# Reshaping a minibinder against a Staphylococcus acetyltransferase

The target is an acetyltransferase from Staphylococcus, possibly a single domain of it. The binding site is mostly helical: a nonpolar patch bordered by largely acidic residues, next to the chain's C-terminal tail.

Target sequence: MAEVKMTLEEYQDLEDKLSTLARENHNLKQERNAYKKQRDELINDMAEVKRKVEAWIDLKKEMAEMYPVLVIDVKTTSGECEKGMLYQLGKHLRRMDELDGTQEFQNLLSDLEEQ

The binder has 89 residues and meets this site with its first two helices and the loop between them.

Starting design: LSELLAELRRASRYILRRSPPRRAFRIIAGAVRRFFRRTGAATESERELERRLTRILDRARREIRGDDPEARAKYERFGDEYLRELERA

Predicted complex (target, then binder):
């Protein structure tokens, strides 16, 4: 077996460096874990926001699909109930456009007026 | 009746451009059914039109499945067929 040729001072210096690196490693691991937790919380929050945005878009699309059908219903029956439903649906679609900054209802109205 | 059919065509086109395939044909099928019931399909020509449109819509709803890789092609084919029949009236 080869002899280890190291002074006591050199050995103590290595032990000090190992101790320092171990503490630094531990501290870095704690810091990394804290950032990982923060990142995971943000990812979860973003996923929830995304789900709500997708639900909003789908609900508005579904309501918009009802509008042209209800227009025909009003024109074929002239009932006051159908007229009331059409009026309220139009109000909601216009308001939803105001809330999300789009013009989908105006596009719908333009489409219904063109051949 | 002709003016109302033109409006049904425009509404159908709007829905077909924007909706998922299965929802689009379900909504249009209901609208077609209500349309002919309320306007009174009195002539043989009107009854035949309703039957043709209903057959197209029923076939579309049977053949287009949510996970079908050909769903988009079928959607466009059935949509065009429906709109073409409606325009010929």
């Amino acid at each position: 077996m080869a002899e280890v040729k190291m002074t006591l001072e050199e050995y103590q210096d290595l032990e000090d460096k190992l101790s320092t690196l171990a503490r630094e490693n531990h501290n870095l691991k704690q810091e990394r874990n804290a950032y990982k937790k923060q990142r995971d919380e943000l990812i979860n929050d973003m996923a929830e926001v995304k789900r709500k945005v997708e639900a909003w878009i789908d609900l508005k699309k579904e309501m918009a699909e009802m509008y042209p059908v209800l227009v025909i219903d009003v024109k074929t029956t002239s009932g006051e109930c159908e007229k009331g439903m059409l009026y309220q649906l139009g109000k909601h679609l216009r308001r939803m456009d105001e809330l999300d900054g789009t013009q989908e209802f105006q596009n719908l109205l333009s489409d219904l007026e063109e051949q | 009746l002709s003016e109302l059919l033109a409006e049904l065509r425009r509404a159908s086109r709007y829905i077909l451009r924007r909706s998922p395939p299965r929802r689009a044909f379900r909504i249009i099928a209901g609208a077609v059914r209500r349309f002919f019931r309320r306007t009174g399909a009195a002539t043989e020509s009107e009854r035949e039109l309703e039957r043709r449109l209903t057959r197209i819509l029923d076939r579309a709803r049977r053949e287009i499945r949510g996970d079908d890789p050909e769903a988009r092609a079928k959607y466009e084919r059935f949509g065009d067929e429906y709109l073409r029949e409606l325009e010929r009236a």

All structures here are computed, and the effect of each change is inferred from a prediction rather than measured. Each trial alters the running best, initially the starting design, and only improvements are carried forward.

## Trial 1: I15D, R18M, R38K

Will I15D, R18M and R38K let the binder engage the target more strongly? No, far less strongly, the prediction says. In the binder's first helix, Ile15 rests on target Pro68 and Arg18 pairs with target Glu104. In its second, Arg38 forms salt bridges with target Asp73 and Glu82. The variant cannot be placed reliably. Putting aspartate against nonpolar proline is a plausible cost, but no change is isolated.

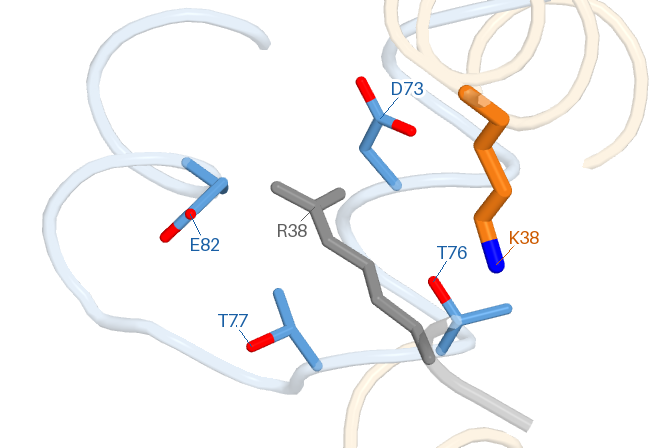
R38K is laid onto the earlier pose, with the old side chain gray, the new one orange, and target Asp73, Thr76, Thr77 and Glu82 blue. Dashes in these pictures mark polar contacts in a single prediction; the discussion ignores those that don't recur across predictions.

## Trial 2: R17Q

Is R17Q a help, a hindrance, or neither for binding the target? Neither, really, as computed. Glutamine in the binder's first helix gives up Arg17's salt bridge to target Asp111 and finds no lasting partner, so that bridge appears dispensable.

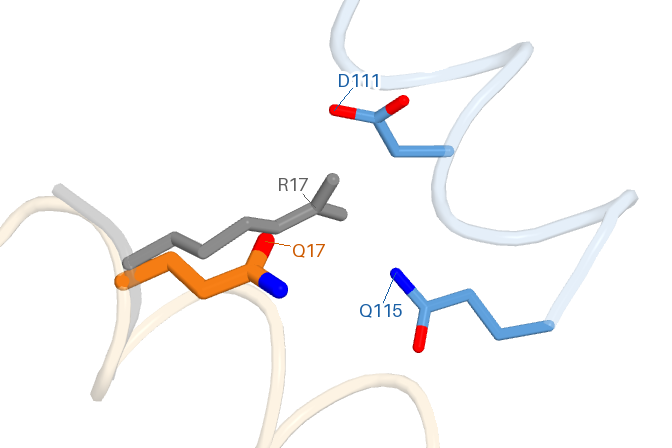
R17Q is shown with target Asp111 and Gln115.

## Trial 3: L8F, A11G, R13E

Are L8F, A11G and R13E likely to make the binder stickier toward the target? No, it is predicted to be less sticky. Along the binder's first helix, Leu8 meets target Ile72, Ala11 meets target Pro68, and Arg13 has no regular partner. The variant's placement is uncertain. Glycine may weaken the helix and its fit against proline, though the other changes could contribute.

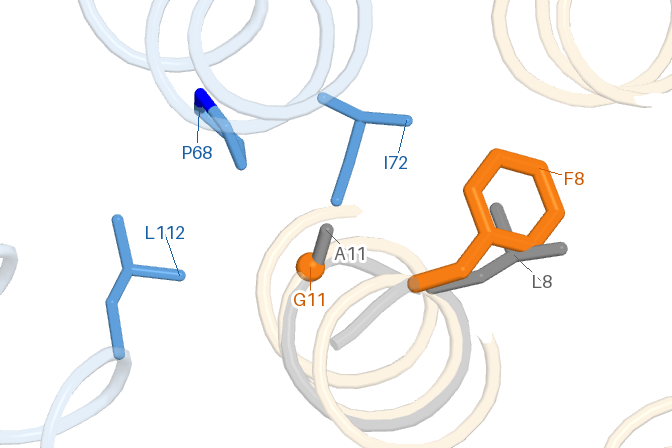
A11G and L8F appear with target Pro68, Ile72 and Leu112.

## Trial 4: A11W

Could A11W give the binder a tighter hold on the target? No, the modelled hold is much looser. Binder Ala11 fits just a methyl group against target Pro68, and with tryptophan no convincing arrangement emerges. There is probably too little room for its double ring.

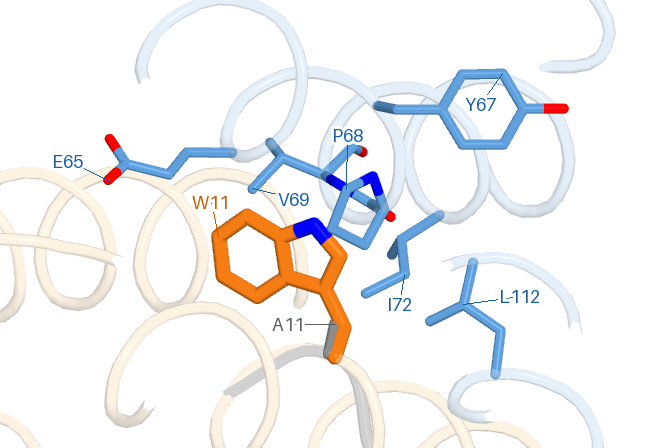
A11W is laid onto the earlier pose among target residues including Glu65, Pro68, Val69 and Ile72.

## Trial 5: S19F, F35Y, R38S

Does the S19F, F35Y, R38S variant enhance binding to the target? No, it sharply reduces predicted binding. Ser19, in the binder's loop, hydrogen-bonds to target Glu65, while its second-helix Phe35 lies against target Ile72 and Thr76. The changes remove Ser19's hydroxyl, add one to the Phe35 ring, and take away Arg38's charge. With no dependable placement for the variant, their shares of the loss remain unknown.

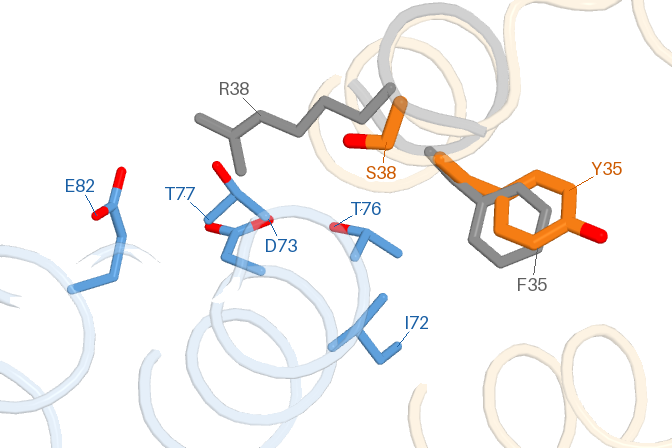
R38S and F35Y are laid onto the earlier pose beside target Ile72, Asp73, Thr76 and Glu82.

## Trial 6: L8M

If L8M were adopted, would it be worth keeping? Not especially; computed binding barely changes. Binder Met8 leans on target Ile72 as leucine does, suggesting that another nonpolar side chain of similar size can do the same job.

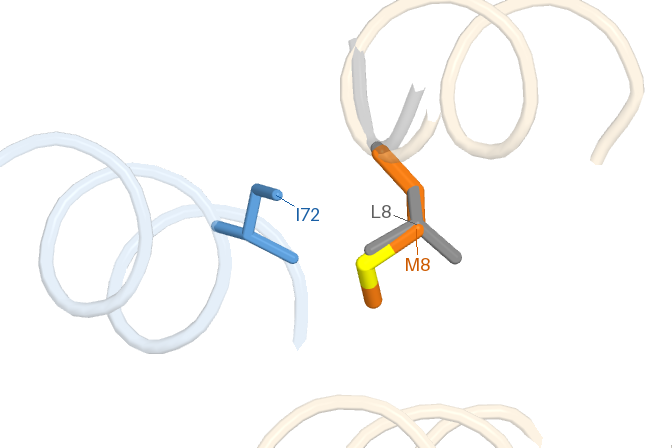
L8M is shown with target Ile72.

## Trial 7: L8F

Will L8F alone let the binder engage the target more strongly? No, about as strongly, according to the prediction. Binder Phe8 preserves the contact with target Ile72. The decline in trial 3 therefore probably comes from A11G, R13E or the combination.

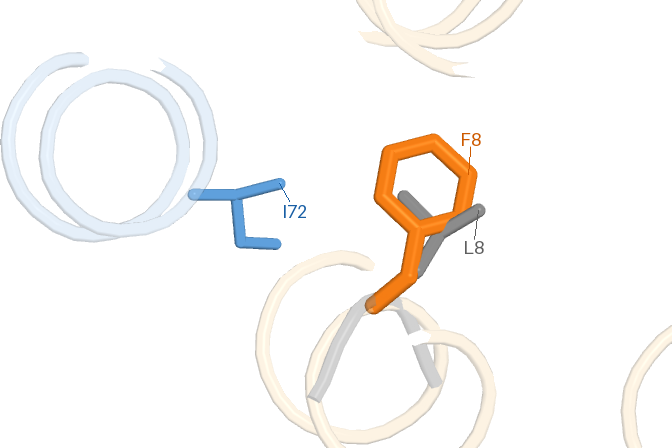
L8F appears beside target Ile72.

## Trial 8: L8R

What is the verdict on L8R: a help, a hindrance, or neither? A large hindrance to predicted binding. The binder no longer settles into a clear position. Target Ile72, which Leu8 normally touches, has a hydrocarbon side chain that probably makes a poor neighbour for charged arginine.

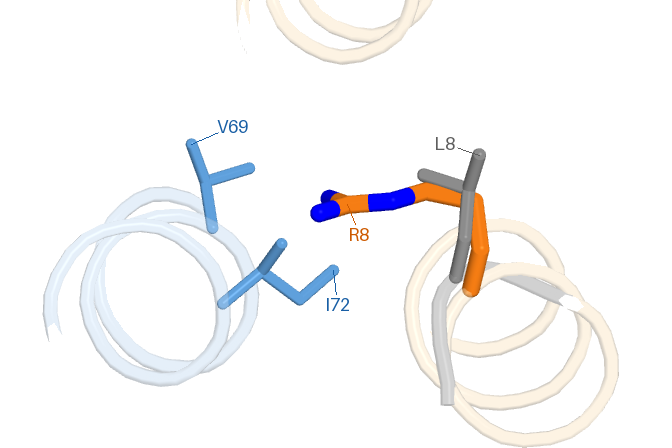
L8R is laid onto the earlier pose near target Val69 and Ile72.

## Trial 9: A11M, R17I, R38K

Are A11M, R17I and R38K likely to make the binder stickier? No, likely less sticky, as modelled. The binder gains bulk facing target Pro68, loses a charge facing target Asp111, and offers lysine in place of arginine to target Asp73 and Glu82. The new contacts are unresolved. Crowding at binder position 11 would echo A11W, but this trial cannot single it out.

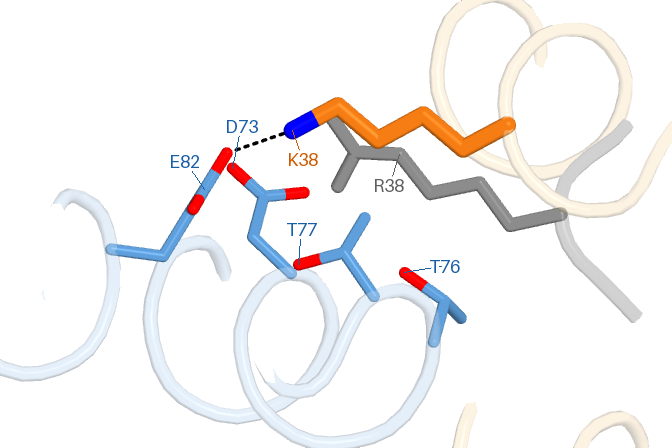
R38K is shown with target Asp73, Thr76, Thr77 and Glu82.

## Trial 10: L8Y

Could L8Y give the binder a tighter hold? No, a far looser hold is expected. Binder Leu8's contact with target Ile72 gives way to an ill-defined complex. Because phenylalanine is tolerated, tyrosine's extra hydroxyl is the likely problem: it adds length and is costly to bury without a hydrogen-bond partner.

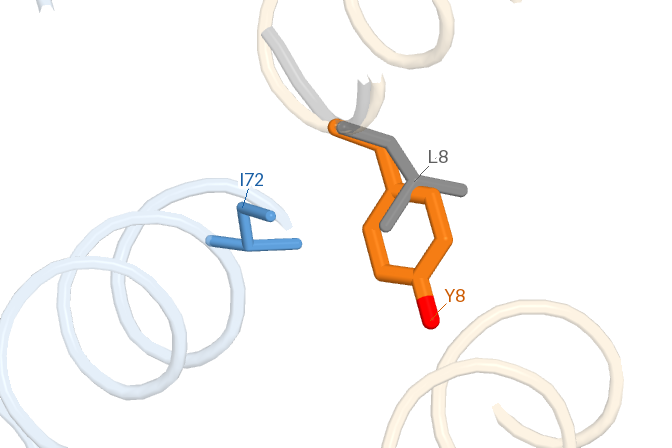
L8Y appears with target Ile72.

## Trial 11: Y14F

Does the Y14F variant enhance binding? No, it reduces computed binding. Like tyrosine, Phe14 in the binder's first helix rests on target Leu108 and Asp111, and it also reaches target Pro68. Meanwhile, binder Phe35 loses touch with target Ile72. The hydroxyl seems useful here, though the contacts do not show why.

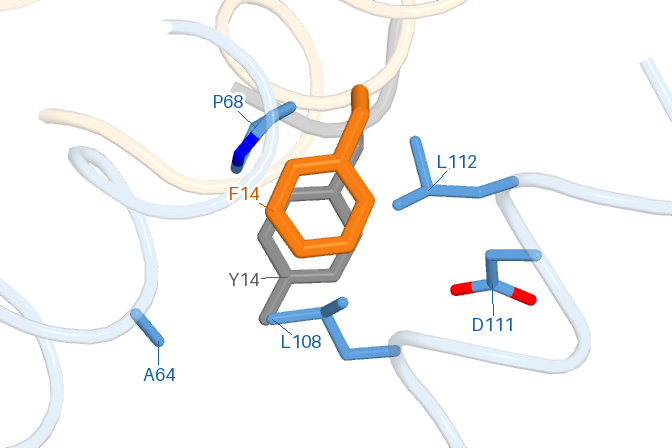
Y14F is shown among target residues including Pro68, Leu108 and Asp111.

## Trial 12: R38N

If R38N were adopted, would it be worth keeping? Yes, predicted binding improves with it. Binder Arg38 touches target Thr76 and bridges to target Asp73 and Glu82. Asparagine gives up those bridges, but hydrogen-bonds to Thr76 and nestles against both it and target Thr77. A short amide may suit these small polar neighbours better than a long charged chain. This variant becomes the running best.

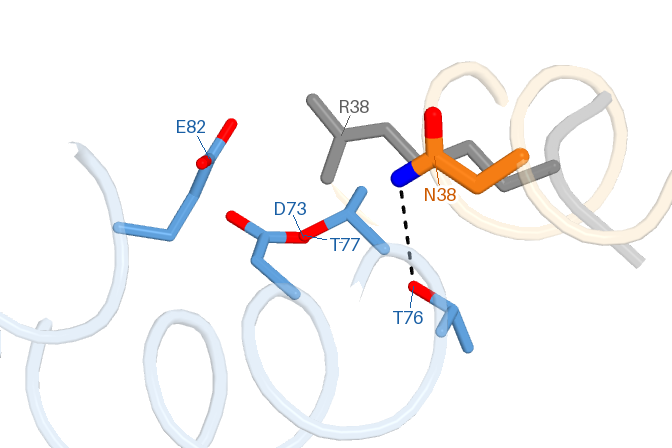
R38N appears with target Asp73, Thr76, Thr77 and Glu82.

## Trial 13: R23D, I27H, R34K

Will R23D, I27H and R34K let the binder engage the target more strongly? No, much less strongly in the prediction. On the binder's second helix, Arg23 pairs with target Asp58 and Glu65, Ile27 lies against that same glutamate, and Arg34 pairs with target Asp73. The variant has no trustworthy placement. Repulsion between the new aspartate and the target's acids is a reasonable suspect, though it is not tested alone.

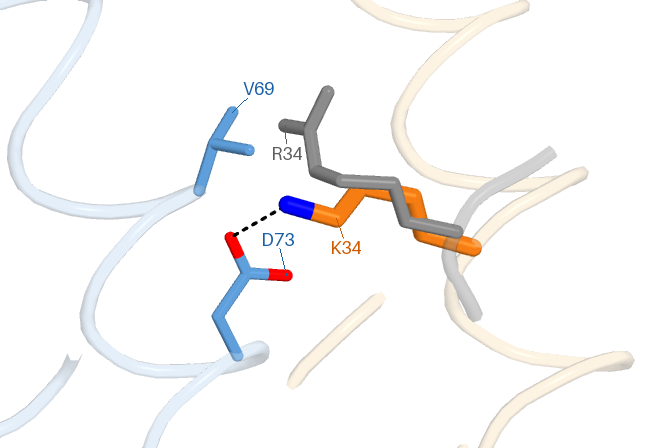
R34K is shown with target Val69 and Asp73.

## Trial 14: I15L, R18N, I64A

Are I15L, R18N and I64A a help, a hindrance, or neither? A help to modelled binding. In the running best, binder Ile15 touches target Glu65, whereas leucine covers target Pro68 as well. Binder Arg18, by now paired with target Asp111, becomes an asparagine that only grazes target Lys61 and Asp111. Binder position 64, in a loop, makes no sustained contact either way.

Better packing by leucine could explain the gain, despite lost contacts such as binder Leu8 with target Ile72, but the changes cannot be separated. All three join R38N in the running best.

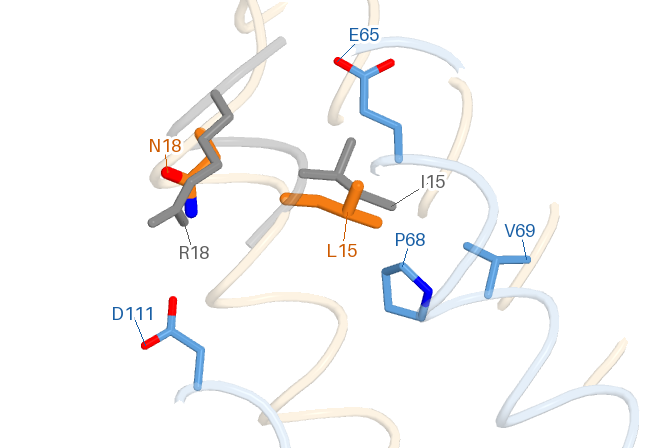
I15L and R18N appear with target Glu65, Pro68, Val69 and Asp111.

## Trial 15: R34K

Is R34K alone likely to make the binder stickier? No, predicted stickiness is about the same. Binder Lys34 keeps arginine's packing and salt bridge with target Asp73, so either positive side chain seems adequate. This points toward R23D or I27H in trial 13, although the background differs.

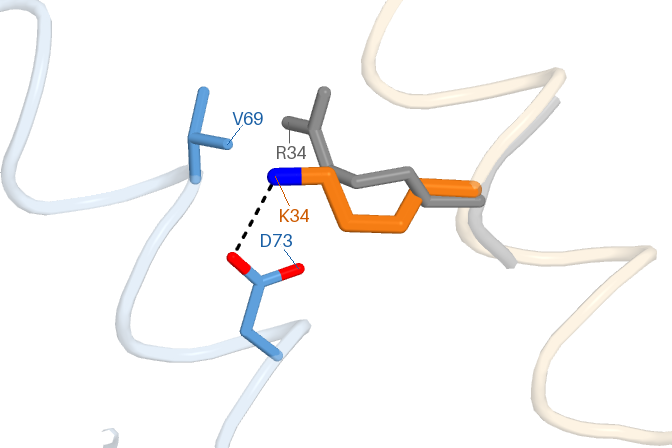
R34K appears beside target Val69 and Asp73.

## Trial 16: E7L

Could E7L give the binder a tighter hold? Yes, the computed hold is tighter. Glu7, in the binder's first helix, lies along target Lys75 and forms a salt bridge with it. Leucine sacrifices the bridge but still touches the lysine and adds target Val71 and Ile72, while binder Leu8 regains Ile72. Covering this nonpolar surface probably outweighs the lost charge pair. E7L enters the running best.

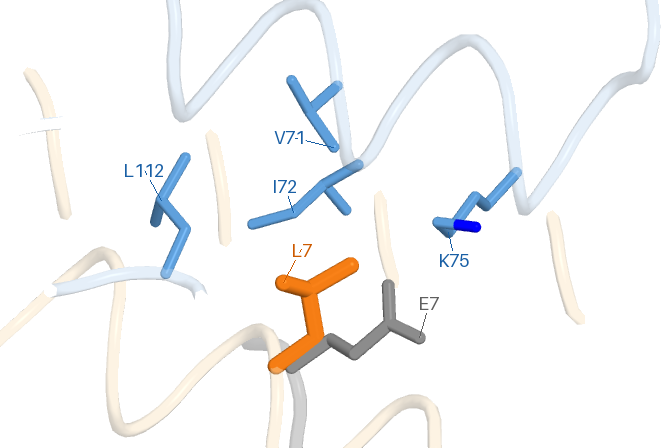
E7L is shown with target Val71, Ile72, Lys75 and Leu112.

## Trial 17: F35E

Does the F35E variant enhance binding? No, it is predicted to reduce binding. Binder Phe35 rests on target Thr76. Glutamate hydrogen-bonds to that threonine and touches target Ile72 and Asp73, but brings its negative charge close to the aspartate's. Binder Asn38 also loses its packing against Thr76. The repulsion and lost packing likely cost more than the new contacts return.

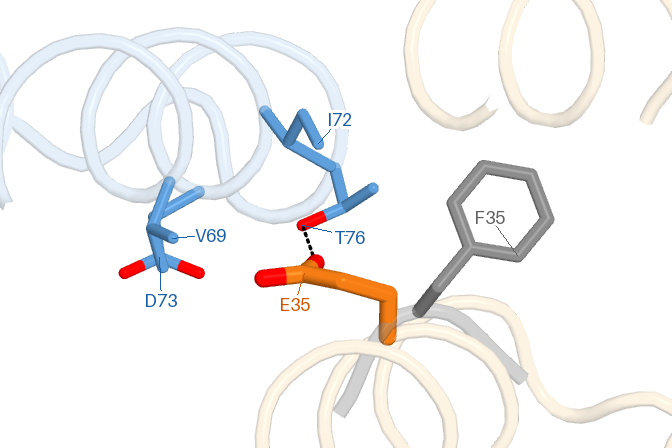
F35E appears with target Val69, Ile72, Asp73 and Thr76.

## Trial 18: R13F, L15M, R34P

If R13F, L15M and R34P were adopted, would they be worth keeping? No, modelled binding declines steeply. On the binder, Phe13 loses arginine's faint contact with target Gln115, Met15 keeps target Pro68 but leaves Glu65, and Pro34 abandons the bridge to target Asp73. The binder shifts, and its Leu8, Ala11 and Ala31 part from their nonpolar partners. Proline may distort the second helix, though its effect is not isolated.

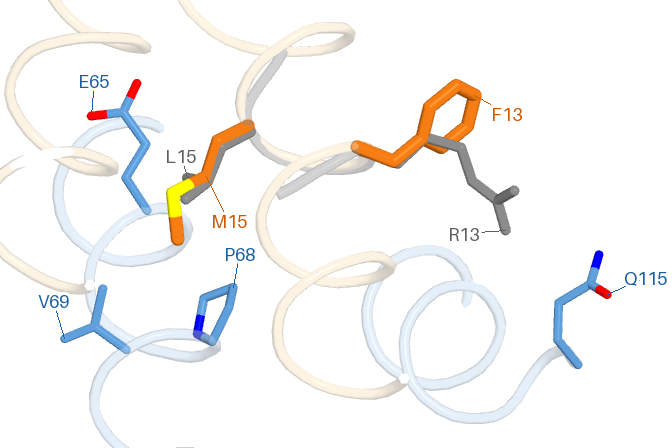
L15M and R13F are shown with target Glu65, Pro68, Val69 and Gln115.

## The resulting design

The overall best comes from trial 16 and carries E7L, I15L, R18N, R38N and I64A. It is predicted to bind far better than the start, and its interface is modelled with confidence.

Final design: LSELLALLRRASRYLLRNSPPRRAFRIIAGAVRRFFRNTGAATESERELERRLTRILDRARREARGDDPEARAKYERFGDEYLRELERA

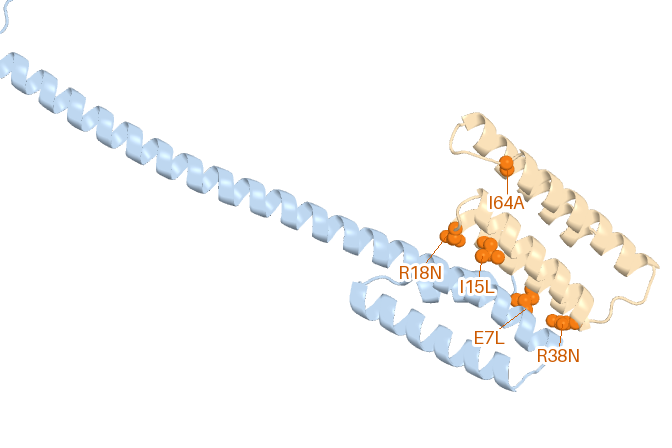
The whole final complex shows the target in pale blue and the binder in pale orange, with side chains that differ from the start as orange spheres.

## What this target wants from a binder

The predictions favor a nonpolar face on the binder's first helix, covering target Pro68, Val71 and Ile72. That means leucine at binder position 7, leucine, methionine or phenylalanine at 8, and small alanine at 11. Leu15 also fits, though its benefit is seen only together with Asn18 and Ala64. Toward the target's C-terminus, binder Tyr14 is preferred to phenylalanine, and binder Arg10, never varied, hydrogen-bonds to the backbone of target Leu112 and Glu113.

Around that face, the favored design meets target Glu65 with binder Ser19, Arg23 and Ile27, none of them tested alone. It meets target Asp73 with a positive charge at binder position 34, and target Thr76 with the ring of binder Phe35 and the short amide of binder Asn38.

On the binder, the predictions disfavor arginine or tyrosine at 8, bulk at 11, glutamate at 35, and probably aspartate at 23 and proline at 34. They do not reward every salt bridge: at positions 7 and 38, they favor trading bridges for nonpolar packing or a close hydrogen bond.